# Substitutions in a minibinder against a DUF507 domain-containing protein

The target was a DUF507 domain-containing protein from an Acidobacteriota bacterium.

Target sequence: MVRPSRERLNQLARELLDALARSQAVILLKDREVVRQAMAHALTDELRREEEREENARKRIAAMARHAPKHGTPEYEELFRKFVEEEYLREGLDT

Starting binder: SIEADLLLADLIDEVLSNASDSEIHIVLRALQRLESFIEARRAARADDDEDDEDDEADEIMLRLIRFMMRRVRRIMRRRRRR

A model of the two together, with the target as the first chain:
């Protein structure tokens, strides 16, 4: 379970935009900078949302009080991952 | 055109060839957000014929975004079979 770096996501955004540019010159003439800004914003916003999902998962575990698994245990990590996955599913079901 | 679509598919496969599963998912969600952004922009212009050139450009961009999403989903399906 490895989270991509911001640097890596910026590189992917540039490569995908380059692919669009090389395949469709008409798109480039219309508004290349608007497309670049929208792509970079979408990737940056998604990284920030990932951080928020993880924080929400931690808060849900902490709210379990004396029933919460201890940090650093396999039980904590499994529950954390489950809650993050629930955040994903909620967003996918709403789109 | 068919030639442009084939080139785009090859370029997407090259970019994503070594990307992790989590990177692929983030790319798909970013494309979905970009699609929604452009659709909302088009809806905001729906009652104004003066922006026909902008609507044509947005239609082409939406077609390309949807093509990319189909390609990304195809890659995701191949990886799940492992």
């Amino acid at each position: 379970m490895v989270r991509p770096s911001r640097e890596r996501l910026n590189q992917l955004a540039r490569e995908l935009l380059d692919a669009l540019a090389r395949s469709q010159a008409v798109i480039l003439l219309k508004d290349r900078e608007v497309v670049r800004q929208a792509m970079a914003h979408a990737l940056t916003d998604e990284l920030r949302r990932e951080e928020e999902r993880e924080e929400n998962a931690r808060k849900r575990i902490a709210a379990m009080a004396r029933h919460a698994p201890k940090h650093g245990t396999p039980e904590y990590e499994e529950l954390f991952r489950k809650f993050v996955e629930e955040e994903y599913l909620r967003e996918g079901l709403d789109t | 055109s068919i030639e442009a679509d084939l080139l785009l598919a090859d370029l997407i496969d090259e970019v994503l060839s070594n990307a992790s599963d989590s990177e692929i998912h983030i790319v798909l969600r970013a494309l979905q957000r970009l699609e929604s952004f452009i659709e909302a922009r088009r809806a905001a212009r729906a009652d104004d014929d003066e922006d026909d050139e902008d609507d044509e450009a947005d239609e082409i961009m939406l077609r390309l975004i949807r093509f990319m999403m189909r390609r990304v989903r195809r890659i995701m399906r191949r990886r799940r079979r492992r």

Every structure and outcome below was predicted by a model, and none was tested experimentally.

## Helices 1 and 3, around target L12 to A25

The first mutant carried L16V in binder helix 1, where the leucine only grazed target L12. Its predicted affinity came out about even with the starting design, which remained the baseline. The valine found no lasting partner, suggesting that this position contributed little.

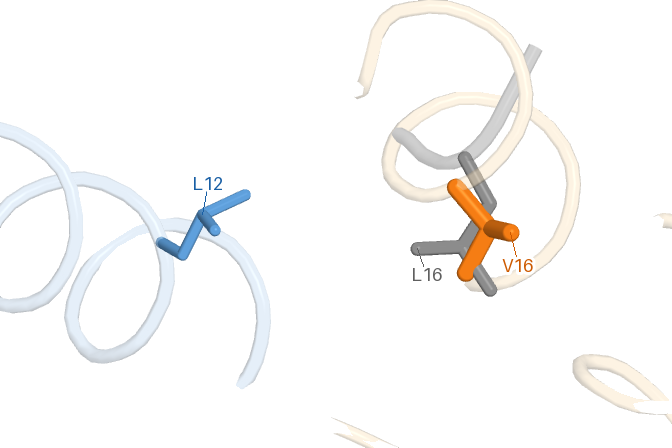
L16V near target L12, with the old side chain gray, the new one orange and target residues blue. Here and below, any dashes link polar atoms that lie close in one sampled model; the text goes by what most predictions agree on, which may be fewer bonds.

L64G removed a helix 3 side chain that rested against target L20. For this binder, the substitution was predicted to help binding, and it entered the baseline. Glycine hardly reached L20, but on helix 2, binder I26, L31 and R33 gained contacts with target L43, M39 and A42, respectively. Glycine usually destabilizes a helix, but here the lost bulk may have let the binder settle closer.

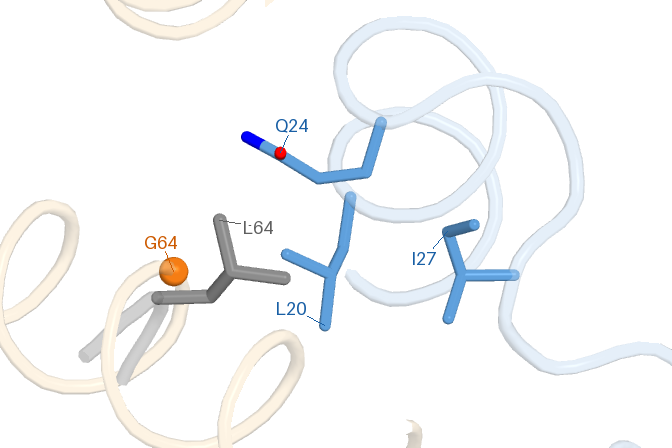
L64G beside target L20, Q24 and I27.

The next mutant combined L8H and D54W. Binder L8 lay against target A19 and S23, while D54, in helix 3, formed a salt bridge with target K30. Predicted binding decreased. The histidine touched S23 and A25 but not A19, and the tryptophan had no stable partner. Either a more polar residue at position 8 or the lost charge pair could have been responsible.

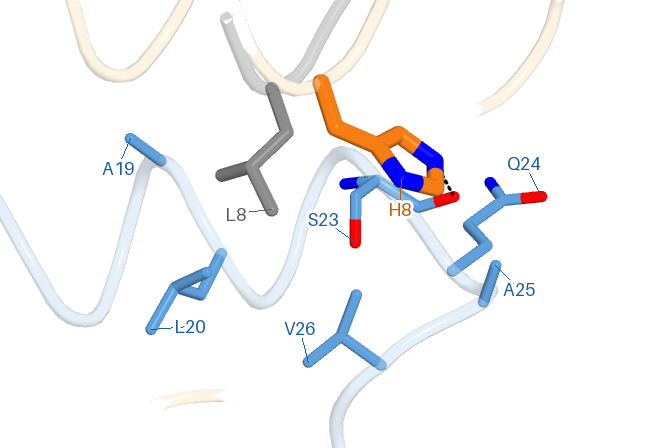
L8H among target A19, L20, S23 and A25.

## Helix 2, facing target A42 and L43

A30Q enlarged an alanine in helix 2 that sat against target A42 and L43. It left the binder far weaker in the prediction, and the model could not place it reliably on the target. Where helices meet closely, there is often room for little more than a methyl group, so the long, polar glutamine probably did not fit.

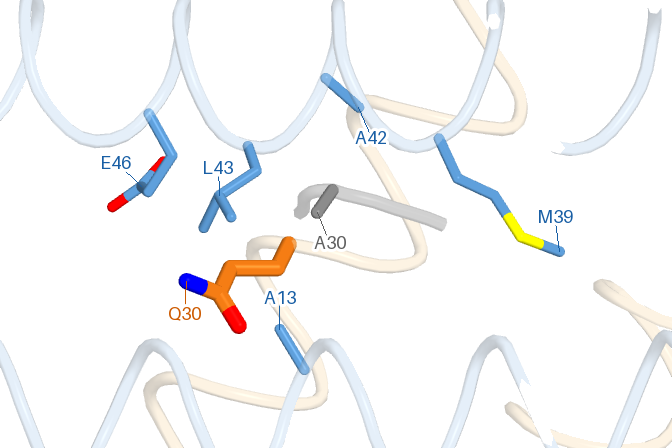
A30Q facing target M39, A42, L43 and E46.

A30Q was then paired with I26R, one turn away, where the isoleucine contacted target P4, L43, E46 and L47. The expected effect on affinity was severely detrimental, again with no reliable binding arrangement. Because A30Q had done this alone, the mutant revealed little about arginine at position 26.

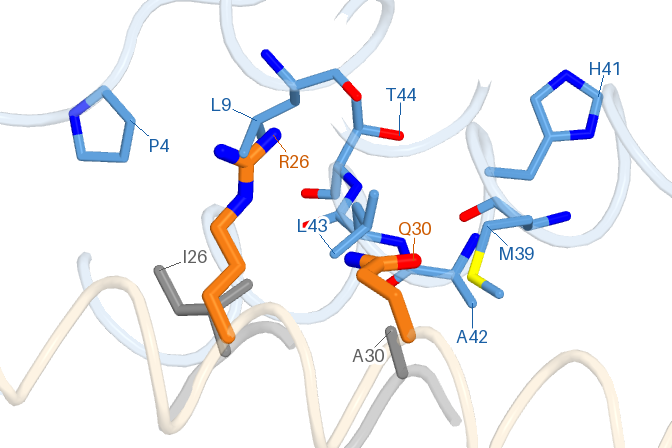
I26R and A30Q laid onto the earlier design's pose, near target P4, L9, A42 and L43.

## Contacts with target R22, R8 and D45

L11K came together with G64R. Binder L11, in helix 1, lay along target A19 and R22, and G64 just brushed target L20. The modelled affinity fell behind the baseline. The lysine kept A19 but brought its positive charge near R22, the arginine only skimmed L20 and S23, and binder L7, L8 and V15 lost contacts. Charge repulsion and renewed bulk at position 64 were both plausible causes.

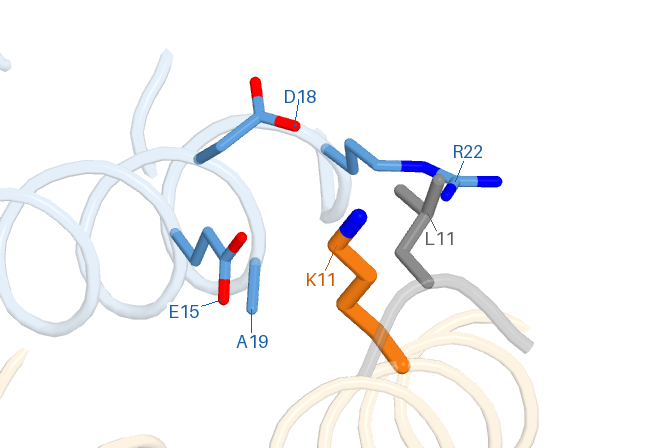
L11K near target E15, D18, A19 and R22.

E23D shortened a helix 2 glutamate that touched target P4 and formed a salt bridge with target R8. It was predicted to hinder binding. Aspartate retained P4 but lost R8, and binder V27 parted from target L16. The charge was unchanged, so the missing methylene probably left the carboxylate short of its partner.

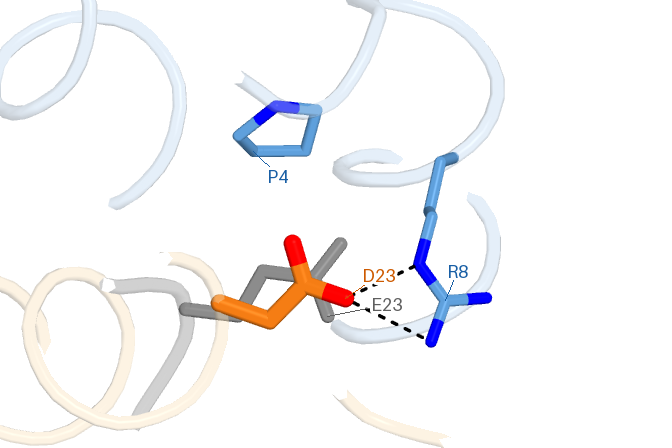
E23D beside target P4 and R8.

R33Q and A57Q were made together. Binder R33, in helix 2, contacted target A42 and R49 and formed salt bridges with D45 and E46, while A57, in helix 3, had no consistent partner. The computed change in binding was negligible, and neither substitution was kept. Q33 still touched A42 and hydrogen-bonded to D45, Q57 grazed target L28, and binder D54 lost its bridge to K30. Relief from repulsion by R49 may have offset the lost salt bridges.

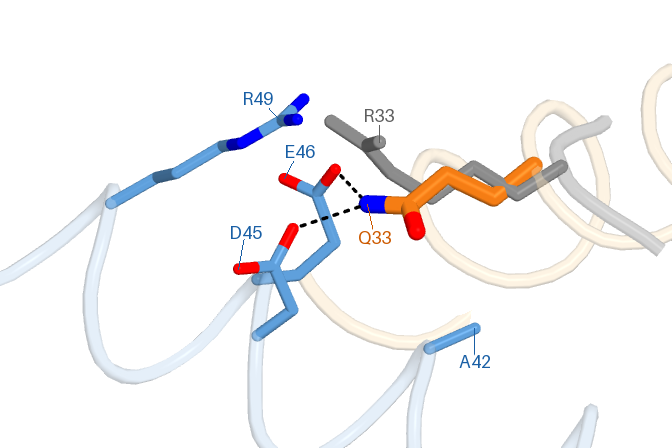
R33Q near target A42, D45, E46 and R49.

## Along helix 2 and across to helix 3

The next mutant introduced S22F and I65F. The serine, in helix 2, made no sustained contact, and the isoleucine, in helix 3, lightly touched target L20. The pair yielded a stronger predicted binder, and both joined the baseline. F22 lay against target M1, P4, L47 and E50, whereas F65 only brushed L20 and M39. An aromatic ring covering that largely nonpolar patch made F22 the likelier contributor, although neither substitution was tried alone.

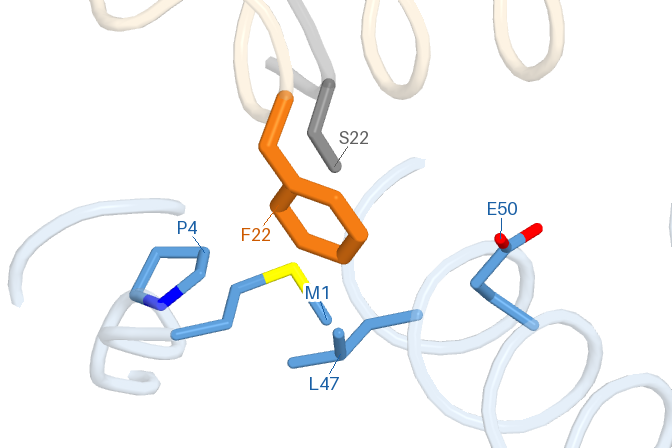
S22F among target M1, P4, L47 and E50.

R33E and L34Y changed neighbors in helix 2. Binder R33 now formed salt bridges with target E46 and E91 while lying near R49 and R53, and L34 contacted target A38, M39 and A42. The predicted effect on affinity was strongly detrimental. E33 only grazed R49, and Y34 kept just A38. Reversing a charge near target acids, crowding a nonpolar patch with tyrosine, or both could explain the loss.

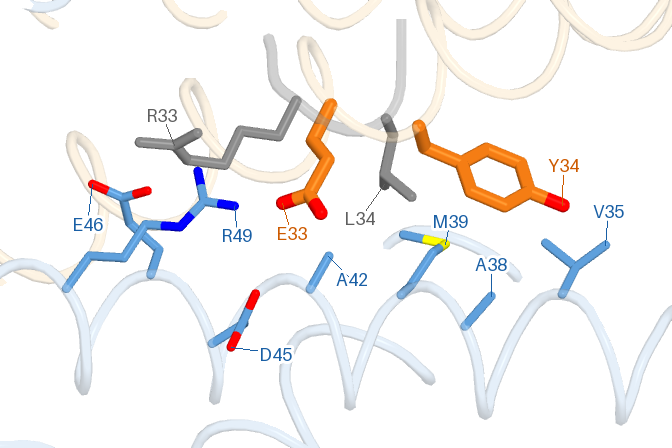
R33E and L34Y facing target A38, M39, A42, D45, E46 and R49.

E23W was combined with M68V. Binder E23 touched target P4 and L12 and paired with R8, while M68, in helix 3, lay against target L16 and L20. The predicted affinity came out far behind the baseline, and no dependable complex emerged. Tryptophan could not supply the salt bridge and valine lacked methionine's reach, but their effects could not be separated.

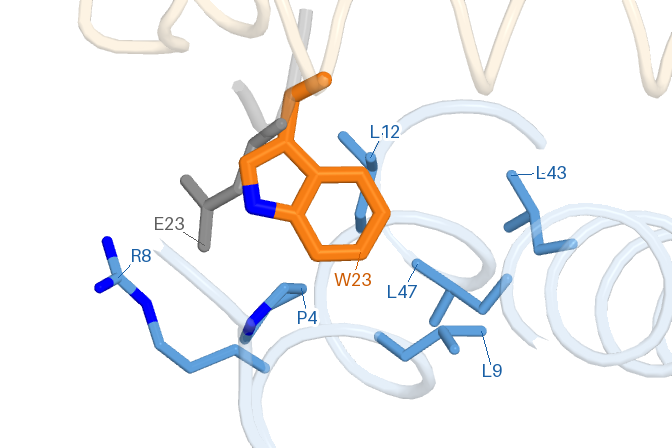
E23W near target P4, R8, L9 and L12.

## Around the target's V26 to K30 loop and the following helix

A57Q returned on its own, replacing an alanine that now lightly touched target L28 and L29. In the model it was essentially binding-neutral, and the baseline stood. The glutamine hydrogen-bonded to the backbone of L28, while binder I60 exchanged L28 for V26. An exposed hydrogen bond often adds little because it replaces one to water.

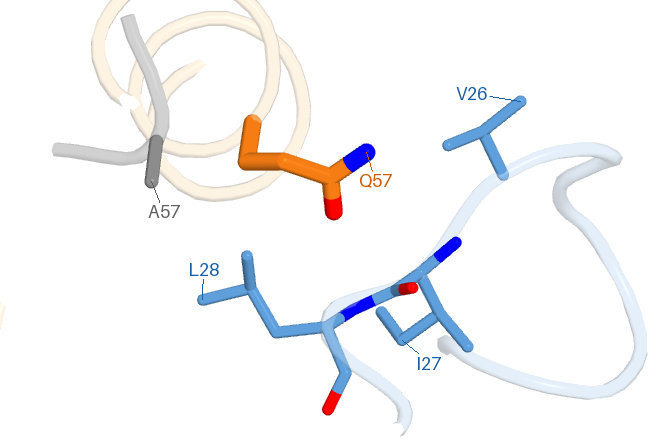
A57Q beside target V26, I27 and L28.

L34I substituted an isomer for the leucine contacting target A38, M39 and A42. The computed binding decreased. Isoleucine kept A38 and M39 but lost A42, and the salt bridge from binder R73 to target D94 disappeared. Tyrosine had also missed A42, suggesting that leucine's shape mattered as well as its hydrophobicity.

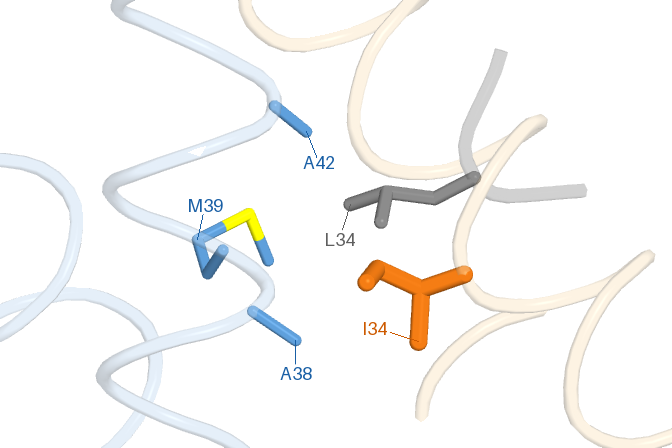
L34I against target A38, M39 and A42.

M61L replaced a helix 3 methionine that leaned on target L29. It left the binder stronger by prediction and was carried into the baseline. The leucine contacted target V35 instead, and binder F65 engaged M39 more fully, although I60 lost L28. The more compact, less flexible side chain may have seated helix 3 better.

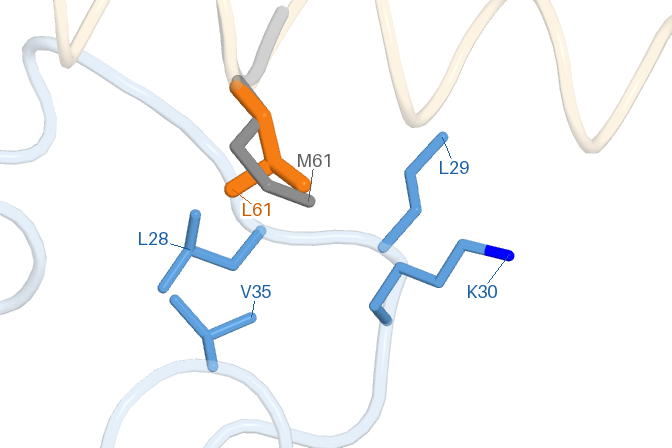
M61L near target L28, L29, K30 and V35.

E53D shortened a helix 3 glutamate that had no regular contact with the target. No appreciable effect on affinity was expected, and it was not kept. Aspartate likewise found no partner, so length probably mattered little here.

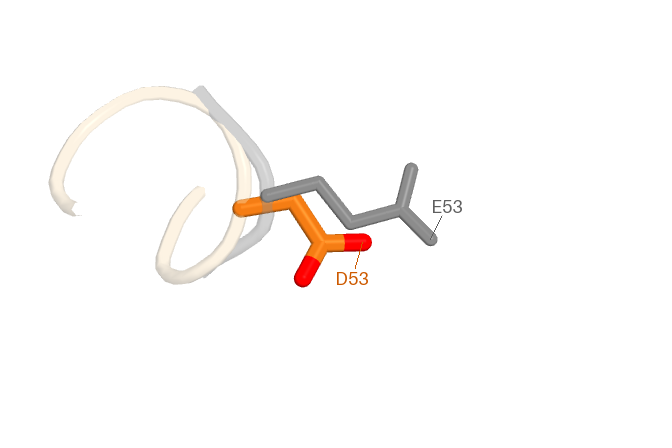
E53D, with no target residue close enough to be drawn.

## Facing target R49 and the L16 to R22 stretch

R33Q was next made alone, in a baseline where the arginine lay against the like-charged target R49. Its predicted affinity came out behind. Glutamine touched target A42, while binder V27, L61 and M68 lost target L43, V35 and L20, respectively. The local contacts did not explain this, since removing a repulsion might have helped. The earlier neutral result had involved a different baseline and A57Q, a reminder that outcomes can depend on context.

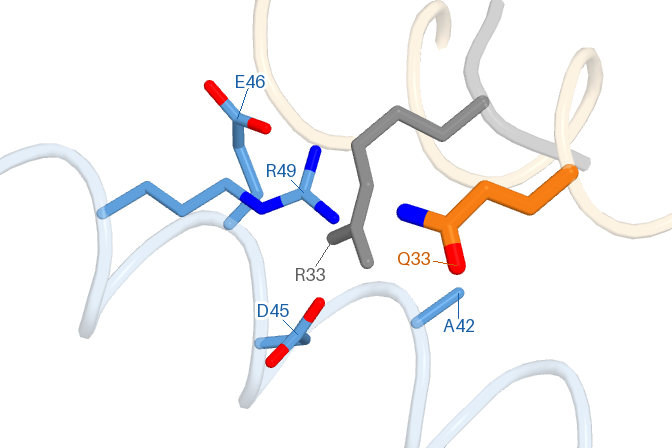
R33Q beside target A42, D45, E46 and R49.

M68Q put an amide in place of the methionine resting on target L16 and L20. For this binder, it was predicted to hinder binding greatly. Glutamine held no lasting contact, and binder F22, V27 and L34 lost target M1, L43 and A42, respectively. The two side chains are similar in length, so polarity against the leucines was the likely problem.

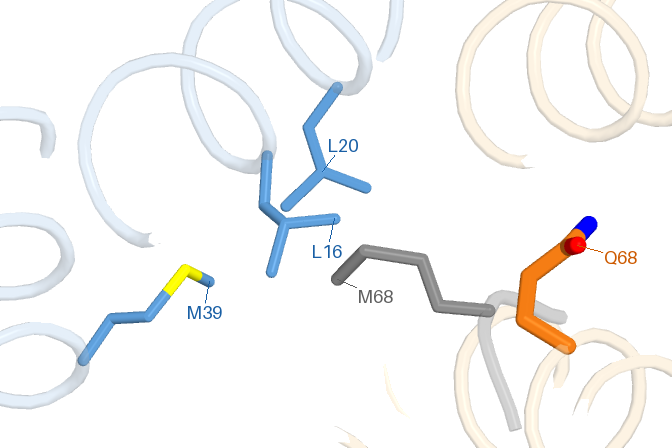
M68Q facing target L16, L20 and M39.

L11I altered the branching of the helix 1 leucine lying along target A19 and R22. The predicted change in binding was a decrease. Isoleucine retained both partners, but binder L7 lost target S23. Branching nearer the backbone may have nudged the helix, though the contacts gave no clear explanation.

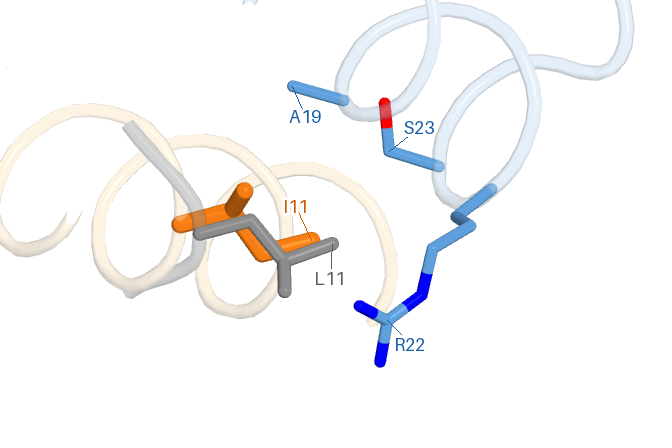
L11I near target A19, R22 and S23.

## What this target wants from a binder

The best design carried S22F, M61L, L64G and I65F. It was predicted to bind far better than the start, with a confidently modelled interface.

Final binder: SIEADLLLADLIDEVLSNASDFEIHIVLRALQRLESFIEARRAARADDDEDDEDDEADEILLRGFRFMMRRVRRIMRRRRRR

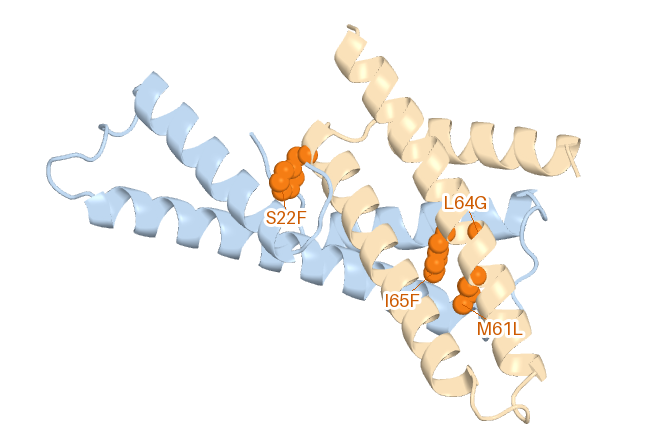
The final complex, with the target pale blue, the binder pale orange and side chains that differ from the start as orange spheres.

The predictions favored a mostly nonpolar interface with closely matched shapes. On helix 2, that meant a small residue at binder position 30 against target A42 and L43, and leucine at 34 against A38, M39 and A42. On helix 3, they favored methionine at 68 against target L16 and L20, leucine at 61 against V35, and glycine over leucine at 64. On helix 1, leucine was preferred at 11, against target A19 and R22. Phenylalanines at 22, near target P4 and L47, and at 65, near M39, were supported only as a pair.

Among charged positions, the predictions favored glutamate at binder position 23, long enough to reach target R8, and arginine at 33, for less clear reasons. Binder positions 16, 53 and 57 tolerated the substitutions tried. The changes to avoid were a larger, polar residue at 30, a polar one at 68, a shorter acid at 23, and isoleucine at 11 or 34.